# An antibody Fv against a NifU N-terminal domain

The surface this antibody covers is built mainly from two loops and an adjoining helix. The target is a NIF system FeS cluster assembly NifU N-terminal domain-containing protein from Gammaproteobacteria.

Target sequence: MEYWEQKPRFEIKEDGTIVSRMGTQTNCGGIASIRVRLARTTGTGITFCATQKPDWEGGKFGALVPGSAMPSSMREAVFEGAQAAYQRLGLNEGFLFELIEALVHPSDARDSKFRLAGEQAFTRWIEQQA

Starting Fv: VH: EVQLVESGGGLIQPGGSLRLSCAASGLTVSESHMSWVRQAPGKGLEWVSVILHSGIIYYADSVKGRFTISRDNSKNTLYLQMNSLRAEDTAVYYCARYYRKDVSWGQGTLVTVSS VL: DIQMTQSPSSLSASVGDRVTITCQASQDIQYDLNWYQQKPGKAPKLLIYDASYLHTGVPSRFSGSGSGTDFTFTISSLQPEDIATYYCQQLYGNPLTFGQGTRLEIK

The two are predicted to dock like this:
């Protein structure tokens, strides 16, 4: 709880990855936290992928899991959020959106928060590129 | 089927005490954020207190020091101990459960504080 | 504390009208806003969560939008059964404050 309350909503890490968080100290509105990598590519549209671990042994809810181990509805929600941001911003460029990992809280995780987290990640990253 | 049933309301004199209960079924109280919300007659909704699933508790300033929220996980029940009651505490008290995208409400129990 | 200012406090409209209600937060609450409908003598009912997502079973004429401090709730075509009081609630920080409510009546 407490460490969650002190973390920024959007953060570019030293390795260039991006953390996007939805939710606050109350958790009553639900929470999502994702780490992604974004890059410009050729062409148009967003190419989505999720990081896999070859020797993945299964995750514990309430801990960080690789993007490929998220419940599929939550992973799809992240991608839908980023896609919605792309369309809303009227973009016609190519991008890569890699979902590296997420915090999937056992009771507070919510598809709609993951959708918003994906939307925020893409929107805020685009704003940083201007 | 999720159900929240409040009880313990009634008529009490100023300065008195009451304990409200919210019995839950179809859900586990300890896995949810559980809240009390009140509504004075003819007035709007006022948040009173919450106990997060973690056990962290918050109160509205108007009730701090007088009201205590608690839960008994073995009975799957939420409580509100109300002490030093005042006329302005007169309201229907709702139990509310916050879980994922849902907010579930009980039917409410009326507390009337009148001399 | 985060103050939620809801407007208008009451409103009358005809069946078929587009109805708009606003909530303004005293600080940035991101998307952490619910809209509720409450009919007389009943508990509130969740209509919209996370500012814009319809709760299960809520008719599509209801919608919400906004983020940060300014939020809008819309009924695209008012129906007789929509007579109620509507509340916003922020879920960003404690206390989990409600707007004052908007009483909606049919002309």
């Amino acid at each position: 709880m407490e460490y969650w309350e002190q973390k920024p909503r959007f953060e570019i890490k030293e390795d260039g990855t991006i953390v996007s968080r939805m939710g606050t100290q109350t958790n009553c509105g639900g929470i999502a936290s994702i780490r992604v990598r974004l890059a410009r590519t050729t062409g148009t549209g967003i190419t989505f992928c999720a990081t896999q671990k070859p020797d993945w042994e299964g995750g514990k809810f309430g801990a960080l899991v690789p993007g490929s181990a998220m419940p599929s509805s939550m992973r799809e929600a992240v991608f839908e959020g980023a896609q919605a941001a792309y369309q809303r911003l009227g973009l016609n460029e190519g991008f890569l959106f890699e979902l590296i990992e997420a915090l999937v809280h056992p009771s507070d995780a919510r598809d709609s928060k993951f959708r918003l987290a994906g939307e925020q990640a893409f929107t805020r990253w685009i704003e940083q590129q201007a | 089927e999720v159900q929240l049933v409040e009880s313990g309301g009634g008529l009490i004199q100023p300065g008195g005490s009451l304990r409200l209960s919210c019995a839950a079924s179809g859900l586990t109280v300890s896995e949810s954020h559980m809240s009390w919300v009140r509504q004075a007659p003819g007035k709007g909704l006022e948040w009173v207190s919450v106990i997060l699933h973690s056990g962290i508790i918050y109160y509205a300033d108007s009730v701090k020091g007088r009201f205590t929220i608690s839960r008994d996980n073995s009975k799957n029940t939420l409580y509100l101990q109300m002490n030093s009651l005042r006329a302005e505490d007169t309201a229907v008290y709702y139990c509310a459960r916050y879980y994922r995208k849902d907010v579930s409400w009980g039917q409410g129990t009326l507390v009337t504080v009148s001399s | 504390d985060i103050q939620m200012t809801q407007s208008p406090s009451s409103l009358s409209a005809s069946v078929g009208d587009r109805v708009t209600i606003t909530c303004q937060a005293s600080q940035d609450i991101q998307y952490d806003l619910n809209w509720y409908q409450q009919k007389p003598g009943k508990a509130p009912k969740l209509l919209i969560y996370d500012a814009s997502y319809l709760h299960t079973g809520v008719p599509s004429r209801f919608s919400g939008s906004g983020s940060g401090t300014d939020f809008t709730f819309t009924i695209s075509s008012l129906q007789p059964e929509d007579i109620a009081t509507y509340y916003c609630q922020q879920l960003y920080g404690n206390p989990l404050t409600f707007g004052q409510g908007t009483r909606l009546e049919i002309k």

One target loop carries T26, N27, C28 and G29. The other runs from H105 to R110 and leads into the helix bearing S112, K113, R115 and L116. Antibody residues are marked heavy or light and numbered sequentially along each chain. All structures and outcomes here are predictions, with no affinity measurements behind them. Each mutant is made from and compared with the running best, initially the starting Fv.

## Heavy V to D at position 50, light L to S at position 91

This mutant comes out behind in the prediction. Light L91, in CDR-L3, rests against target C28 and hydrogen-bonds to T26 through its backbone, while heavy V50 has no stable target contact. The mutant cannot be placed reliably, so lost nonpolar packing and a poorly accommodated charge are only possible causes.

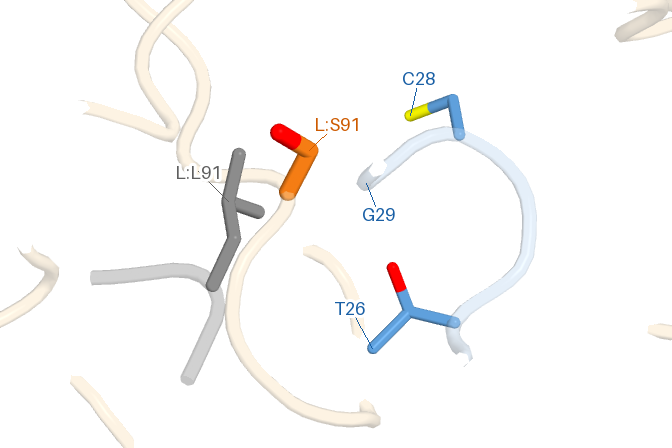
Light L to S at position 91, with the old side chain gray, the new one orange, and target T26, C28 and G29 blue. Here and below, any dashes link polar atoms that lie close in one sampled model; the text goes by what most predictions agree on, which may be fewer bonds.

## Heavy Y to M at position 98, light Y to A at position 49

By the model, this pair is far less likely to bind. Heavy Y98, in CDR-H3, lies against target C28, whereas the framework residue light Y49 makes no consistent contact. The new contacts are uncertain. Flexible methionine may replace the ring poorly, and alanine may deprive neighbouring antibody loops of support.

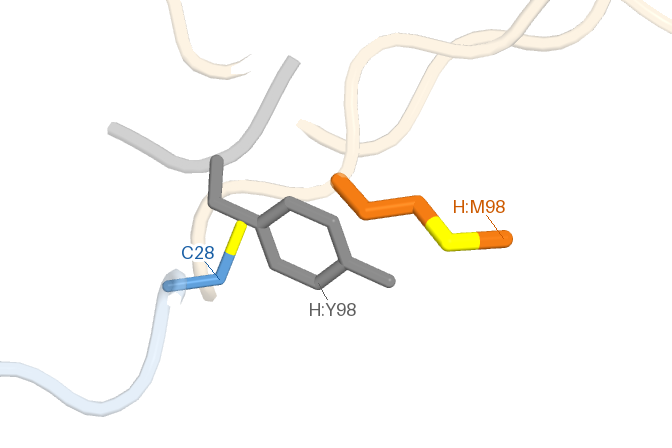
Heavy Y to M at position 98, with target C28.

## Heavy Y to N at position 98, heavy R to T at position 100

These CDR-H3 substitutions fall behind in the prediction. In the running best, heavy Y98 meets target C28, and heavy R100 touches S107 while its backbone bonds to R110. No dependable binding geometry emerges for the mutant; its shorter side chains may fill the space between the target loops less well.

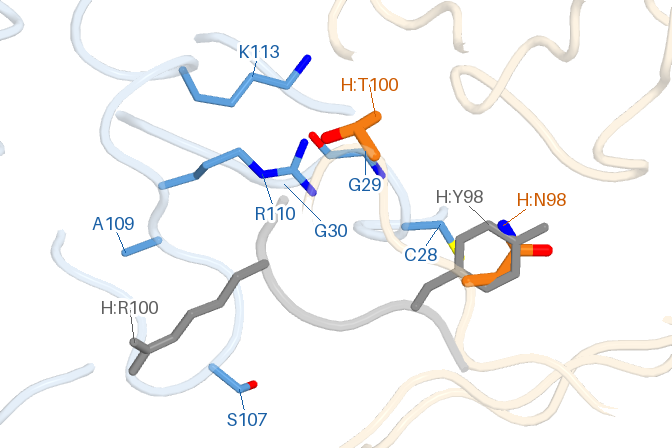
Heavy Y to N at position 98 and R to T at position 100, overlaid on the earlier pose, with target C28, S107 and R110.

## Heavy Y to V at position 99, light D to E at position 32

The prediction puts this mutant far behind. Heavy Y99 ordinarily contacts target S107, and light D32, in CDR-L1, forms a salt bridge with target K113. Valine loses the ring's reach, and glutamate extends the charge by one carbon. Either could spoil the fit, but their placement is unresolved.

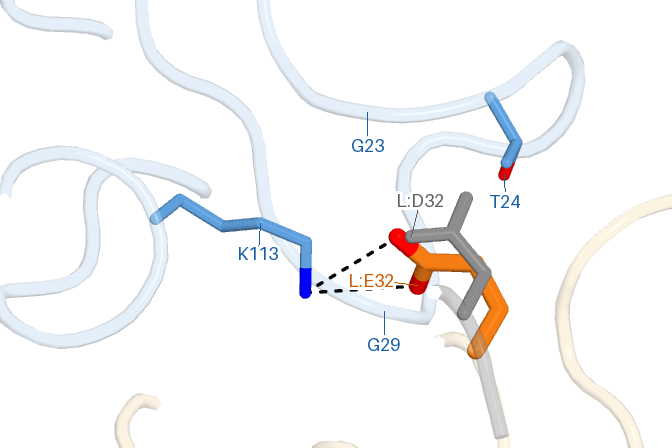
Light D to E at position 32, with target G23, T24, G29 and K113.

## Heavy E to L at position 31, light Y to F at position 53

This mutant comes out ahead in the prediction and becomes the running best. In CDR-H1, heavy E31 only grazes target S107, whereas leucine bonds to it through the antibody backbone. In CDR-L2, light Y53 hydrogen-bonds to target R115; phenylalanine instead lies against S112, R115 and L116, suggesting that this helix face suits a nonpolar ring.

Elsewhere, light D28 gains a salt bridge with target R9, and light Q30 bonds to the target G23 backbone. Heavy H53 trades hydrogen bonds to target S107 and D108 for packing against S107. Neither substitution can be credited alone.

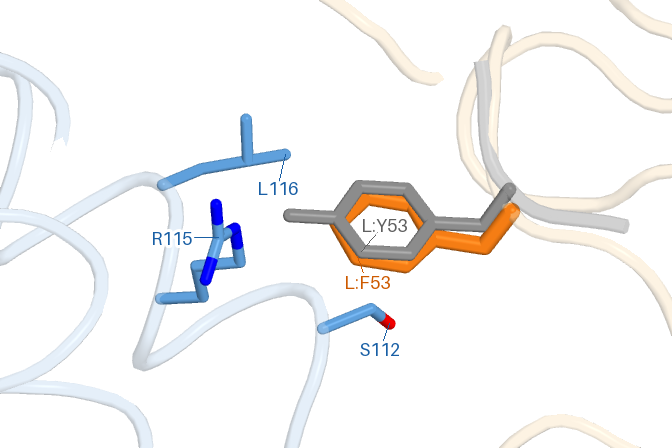
Light Y to F at position 53, with target S112, R115 and L116.

## Heavy Y to P at position 98, light L to F at position 91

Binding becomes far less likely, by the model. Both original residues contact target C28, and light L91 also makes backbone hydrogen bonds to N27 and G29. Proline may distort CDR-H3 and phenylalanine may crowd the target loop, although there is no trustworthy mutant structure to show either.

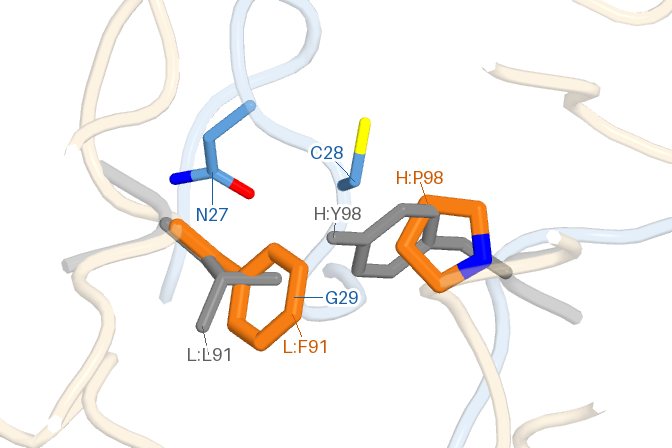
Heavy Y to P at position 98 and light L to F at position 91, with target N27, C28 and G29.

## Light D to Y at position 50, light Y to R at position 92

This pair lands far behind in the prediction. Light D50, in CDR-L2, forms salt bridges with target R110 and K113 and a hydrogen bond with S112; light Y92 engages target T24 and N27. The new arrangement is uncertain, but removing an acid and adding arginine plausibly works against this basic surface.

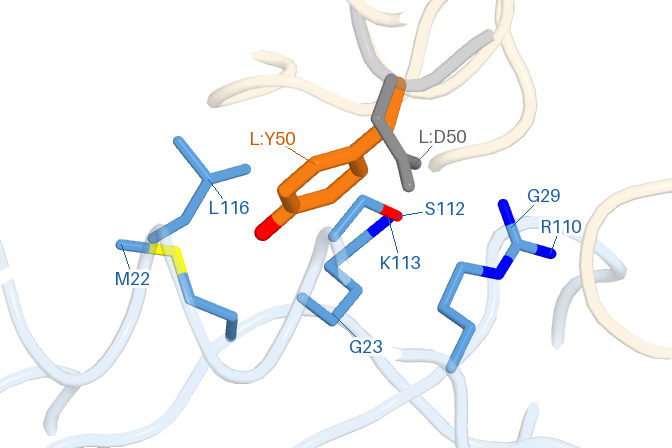
Light D to Y at position 50, overlaid on the earlier pose, with target R110, S112 and K113.

## Heavy H to N at position 53, light L to F at position 96

The prediction is about level, and the running best stays. In CDR-H2, heavy N53 hydrogen-bonds to target S107 where histidine packs against it. Light F96, in CDR-L3, keeps leucine's contact with target C28 but loses N27. Heavy R100 gains a bond to the target A109 backbone, while heavy L31, heavy L52 and light Y92 lose contacts, so the changes may cancel.

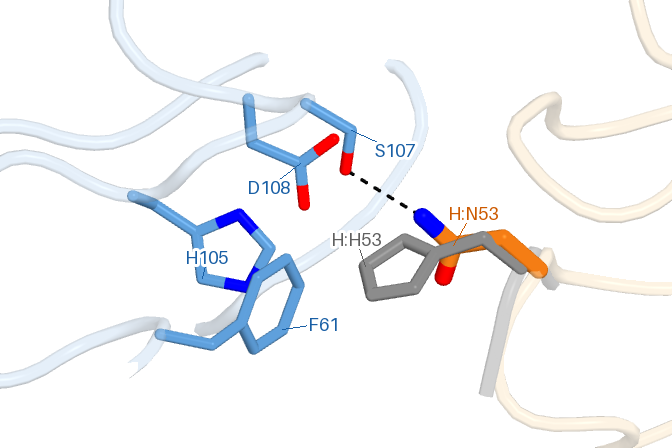
Heavy H to N at position 53, with target H105, S107 and D108.

## Light Q to E at position 30, light G to S at position 93

By the model, this mutant is more likely to bind, and both substitutions are carried forward. Light Q30 touches target R9 and bonds to the G23 backbone; glutamate replaces these contacts with a salt bridge to R9, as light D28 loses its own. Light D50 and Y92 also give up some contact. Light position 93 only brushes target N27 before and after. The new charge pairing is therefore the likelier explanation, though it is not tested alone.

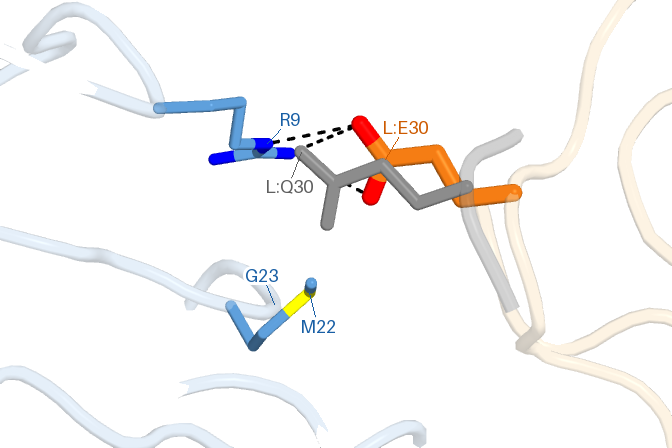
Light Q to E at position 30, with target R9, M22 and G23.

## Heavy L to K at position 52, heavy Y to L at position 99

Here the mutant comes out far behind in the prediction. Heavy L52 sits against target T26, and heavy Y99 against target S107. Their replacements cannot be positioned with confidence. Lysine may bring an unwelcome charge to a packing site, and leucine lacks tyrosine's flat face.

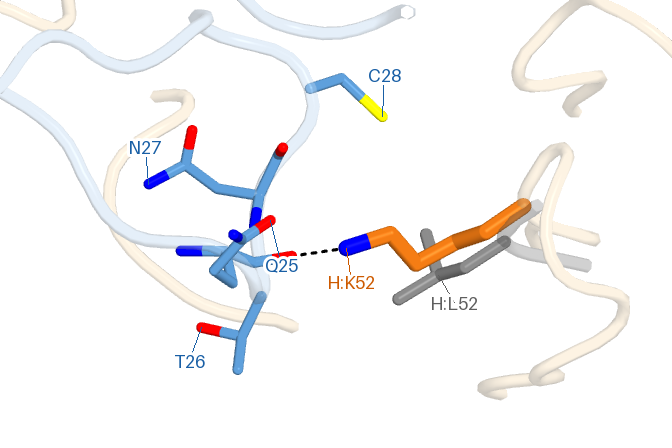
Heavy L to K at position 52, with target Q25 through C28.

## Light Y to T at position 49, light F to L at position 53

The model rates this mutant far less likely to bind. In the running best, light Y49 contacts target S112, and light F53 covers S112 and R115. Neither replacement holds a lasting contact. Light D50 also loses its salt bridge to target K113, and heavy H53 and K101 lose packing. Since leucine is also nonpolar, ring size and shape may be what matters along the helix.

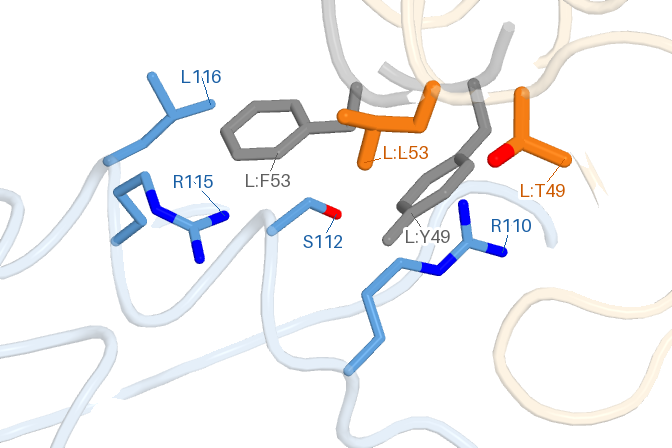
Light Y to T at position 49 and F to L at position 53, with target R110, S112, R115 and L116.

## Heavy Y to T at position 99, heavy R to M at position 100

This combination trails far behind in the prediction. Heavy Y99 leans on target S107, while heavy R100 hydrogen-bonds to the target P106 backbone and, through its own backbone, to S107 and R110. Methionine cannot donate arginine's side-chain hydrogen bonds, and threonine offers little packing surface. Both explanations are inferences, since the mutant's orientation is unclear.

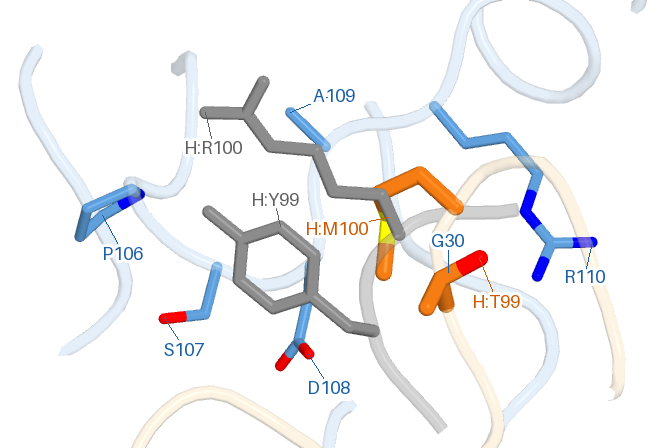
Heavy Y to T at position 99 and R to M at position 100, with target P106 through R110.

## Heavy V to F at position 29, heavy S to N at position 54

The prediction places this mutant ahead, making it the running best. Neither position touches the target consistently before or after, so direct contacts do not explain the gain. New packing appears elsewhere: heavy L31 with target P106, heavy Y58 with target T26, and light Y49 with target R110. A small adjustment of CDR-H1 or CDR-H2 may be responsible.

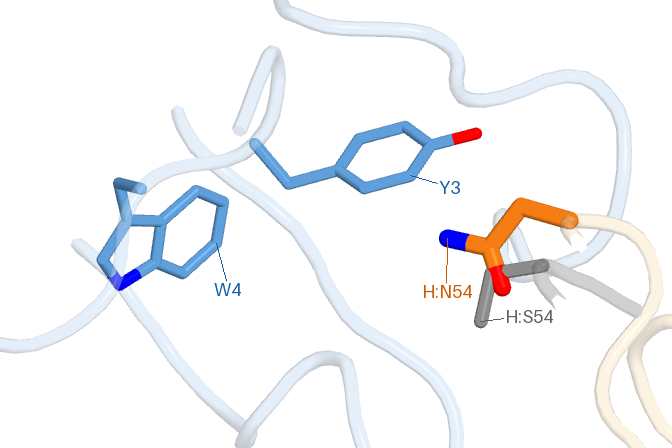
Heavy S to N at position 54, with target Y3 and W4.

## Light Y to H at position 31, light D to Y at position 50

These substitutions make binding far less likely, by the model. Light Y31 rests on target L116, and light D50 pairs with target R110 and K113. The new contacts cannot be assigned. Tyrosine at light position 50 again accompanies a large setback, now with a different partner, which points to the lost carboxylate.

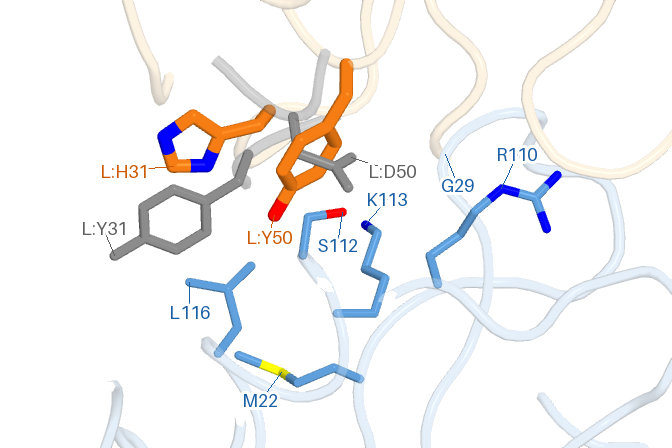
Light Y to H at position 31 and D to Y at position 50, with target R110, K113 and L116.

## Heavy H to Y at position 53, light L to S at position 96

The mutant roughly ties in the prediction and is not kept. Heavy Y53 preserves histidine's packing with target H105 and S107 and adds a hydrogen bond to H105. Light S96 gives up leucine's contacts with target N27 and C28, and heavy Y58 leaves target T26. A gain at one loop may offset a loss at the other.

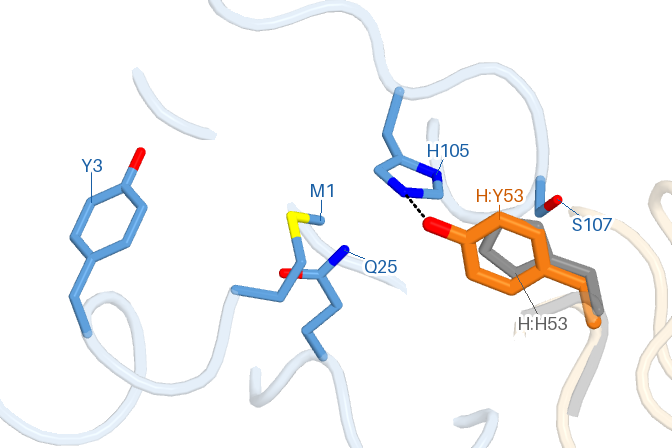
Heavy H to Y at position 53, with target H105 and S107.

## Heavy H to T at position 53, light L to H at position 91

By the model, binding is about as likely as before, so the running best stands. Heavy T53 scarcely reaches target S107, where histidine meets both H105 and S107. Light H91 retains the backbone bond to target N27 and packing with G29, but loses C28. Light L96 also leaves C28, and heavy K101 and light Y49 leave target R110. The contacts do not explain why these losses cost so little.

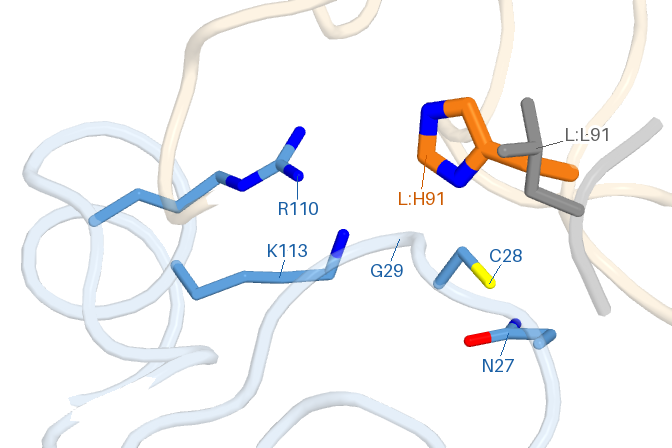
Light L to H at position 91, with target N27, C28 and G29.

## The resulting design and its interface

The overall best design comes out far ahead of the start in the prediction, with a confidently modelled interface. Its heavy chain carries V to F at position 29, E to L at position 31 and S to N at position 54. Its light chain carries Q to E at position 30, Y to F at position 53 and G to S at position 93.

Final Fv: VH: EVQLVESGGGLIQPGGSLRLSCAASGLTFSLSHMSWVRQAPGKGLEWVSVILHNGIIYYADSVKGRFTISRDNSKNTLYLQMNSLRAEDTAVYYCARYYRKDVSWGQGTLVTVSS VL: DIQMTQSPSSLSASVGDRVTITCQASQDIEYDLNWYQQKPGKAPKLLIYDASFLHTGVPSRFSGSGSGTDFTFTISSLQPEDIATYYCQQLYSNPLTFGQGTRLEIK

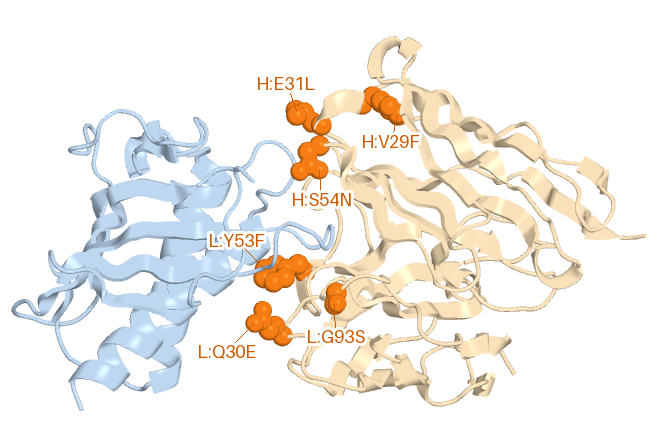
The final complex, with the target pale blue, the binder pale orange and side chains that differ from the start as orange spheres.

The predictions favor light-chain acids facing the target's basic residues: E30 for target R9, D32 for target K113, and D50 for target R110 and K113. They also favor aromatic rings along the helix, at light positions 31, 49 and 53. Against the target loops, they favor keeping heavy Y98 on C28, heavy Y99 on S107, heavy L52 on T26, and heavy R100 bonded to the P106 backbone.

Heavy position 53 and light position 96 appear to accept varied side chains, and light position 91 tolerates histidine. Because every substitution is tested in a pair, these preferences remain inferences. The changes the predictions most consistently disfavor are replacing light D50 with tyrosine and removing the tyrosines or arginine at heavy positions 98 to 100.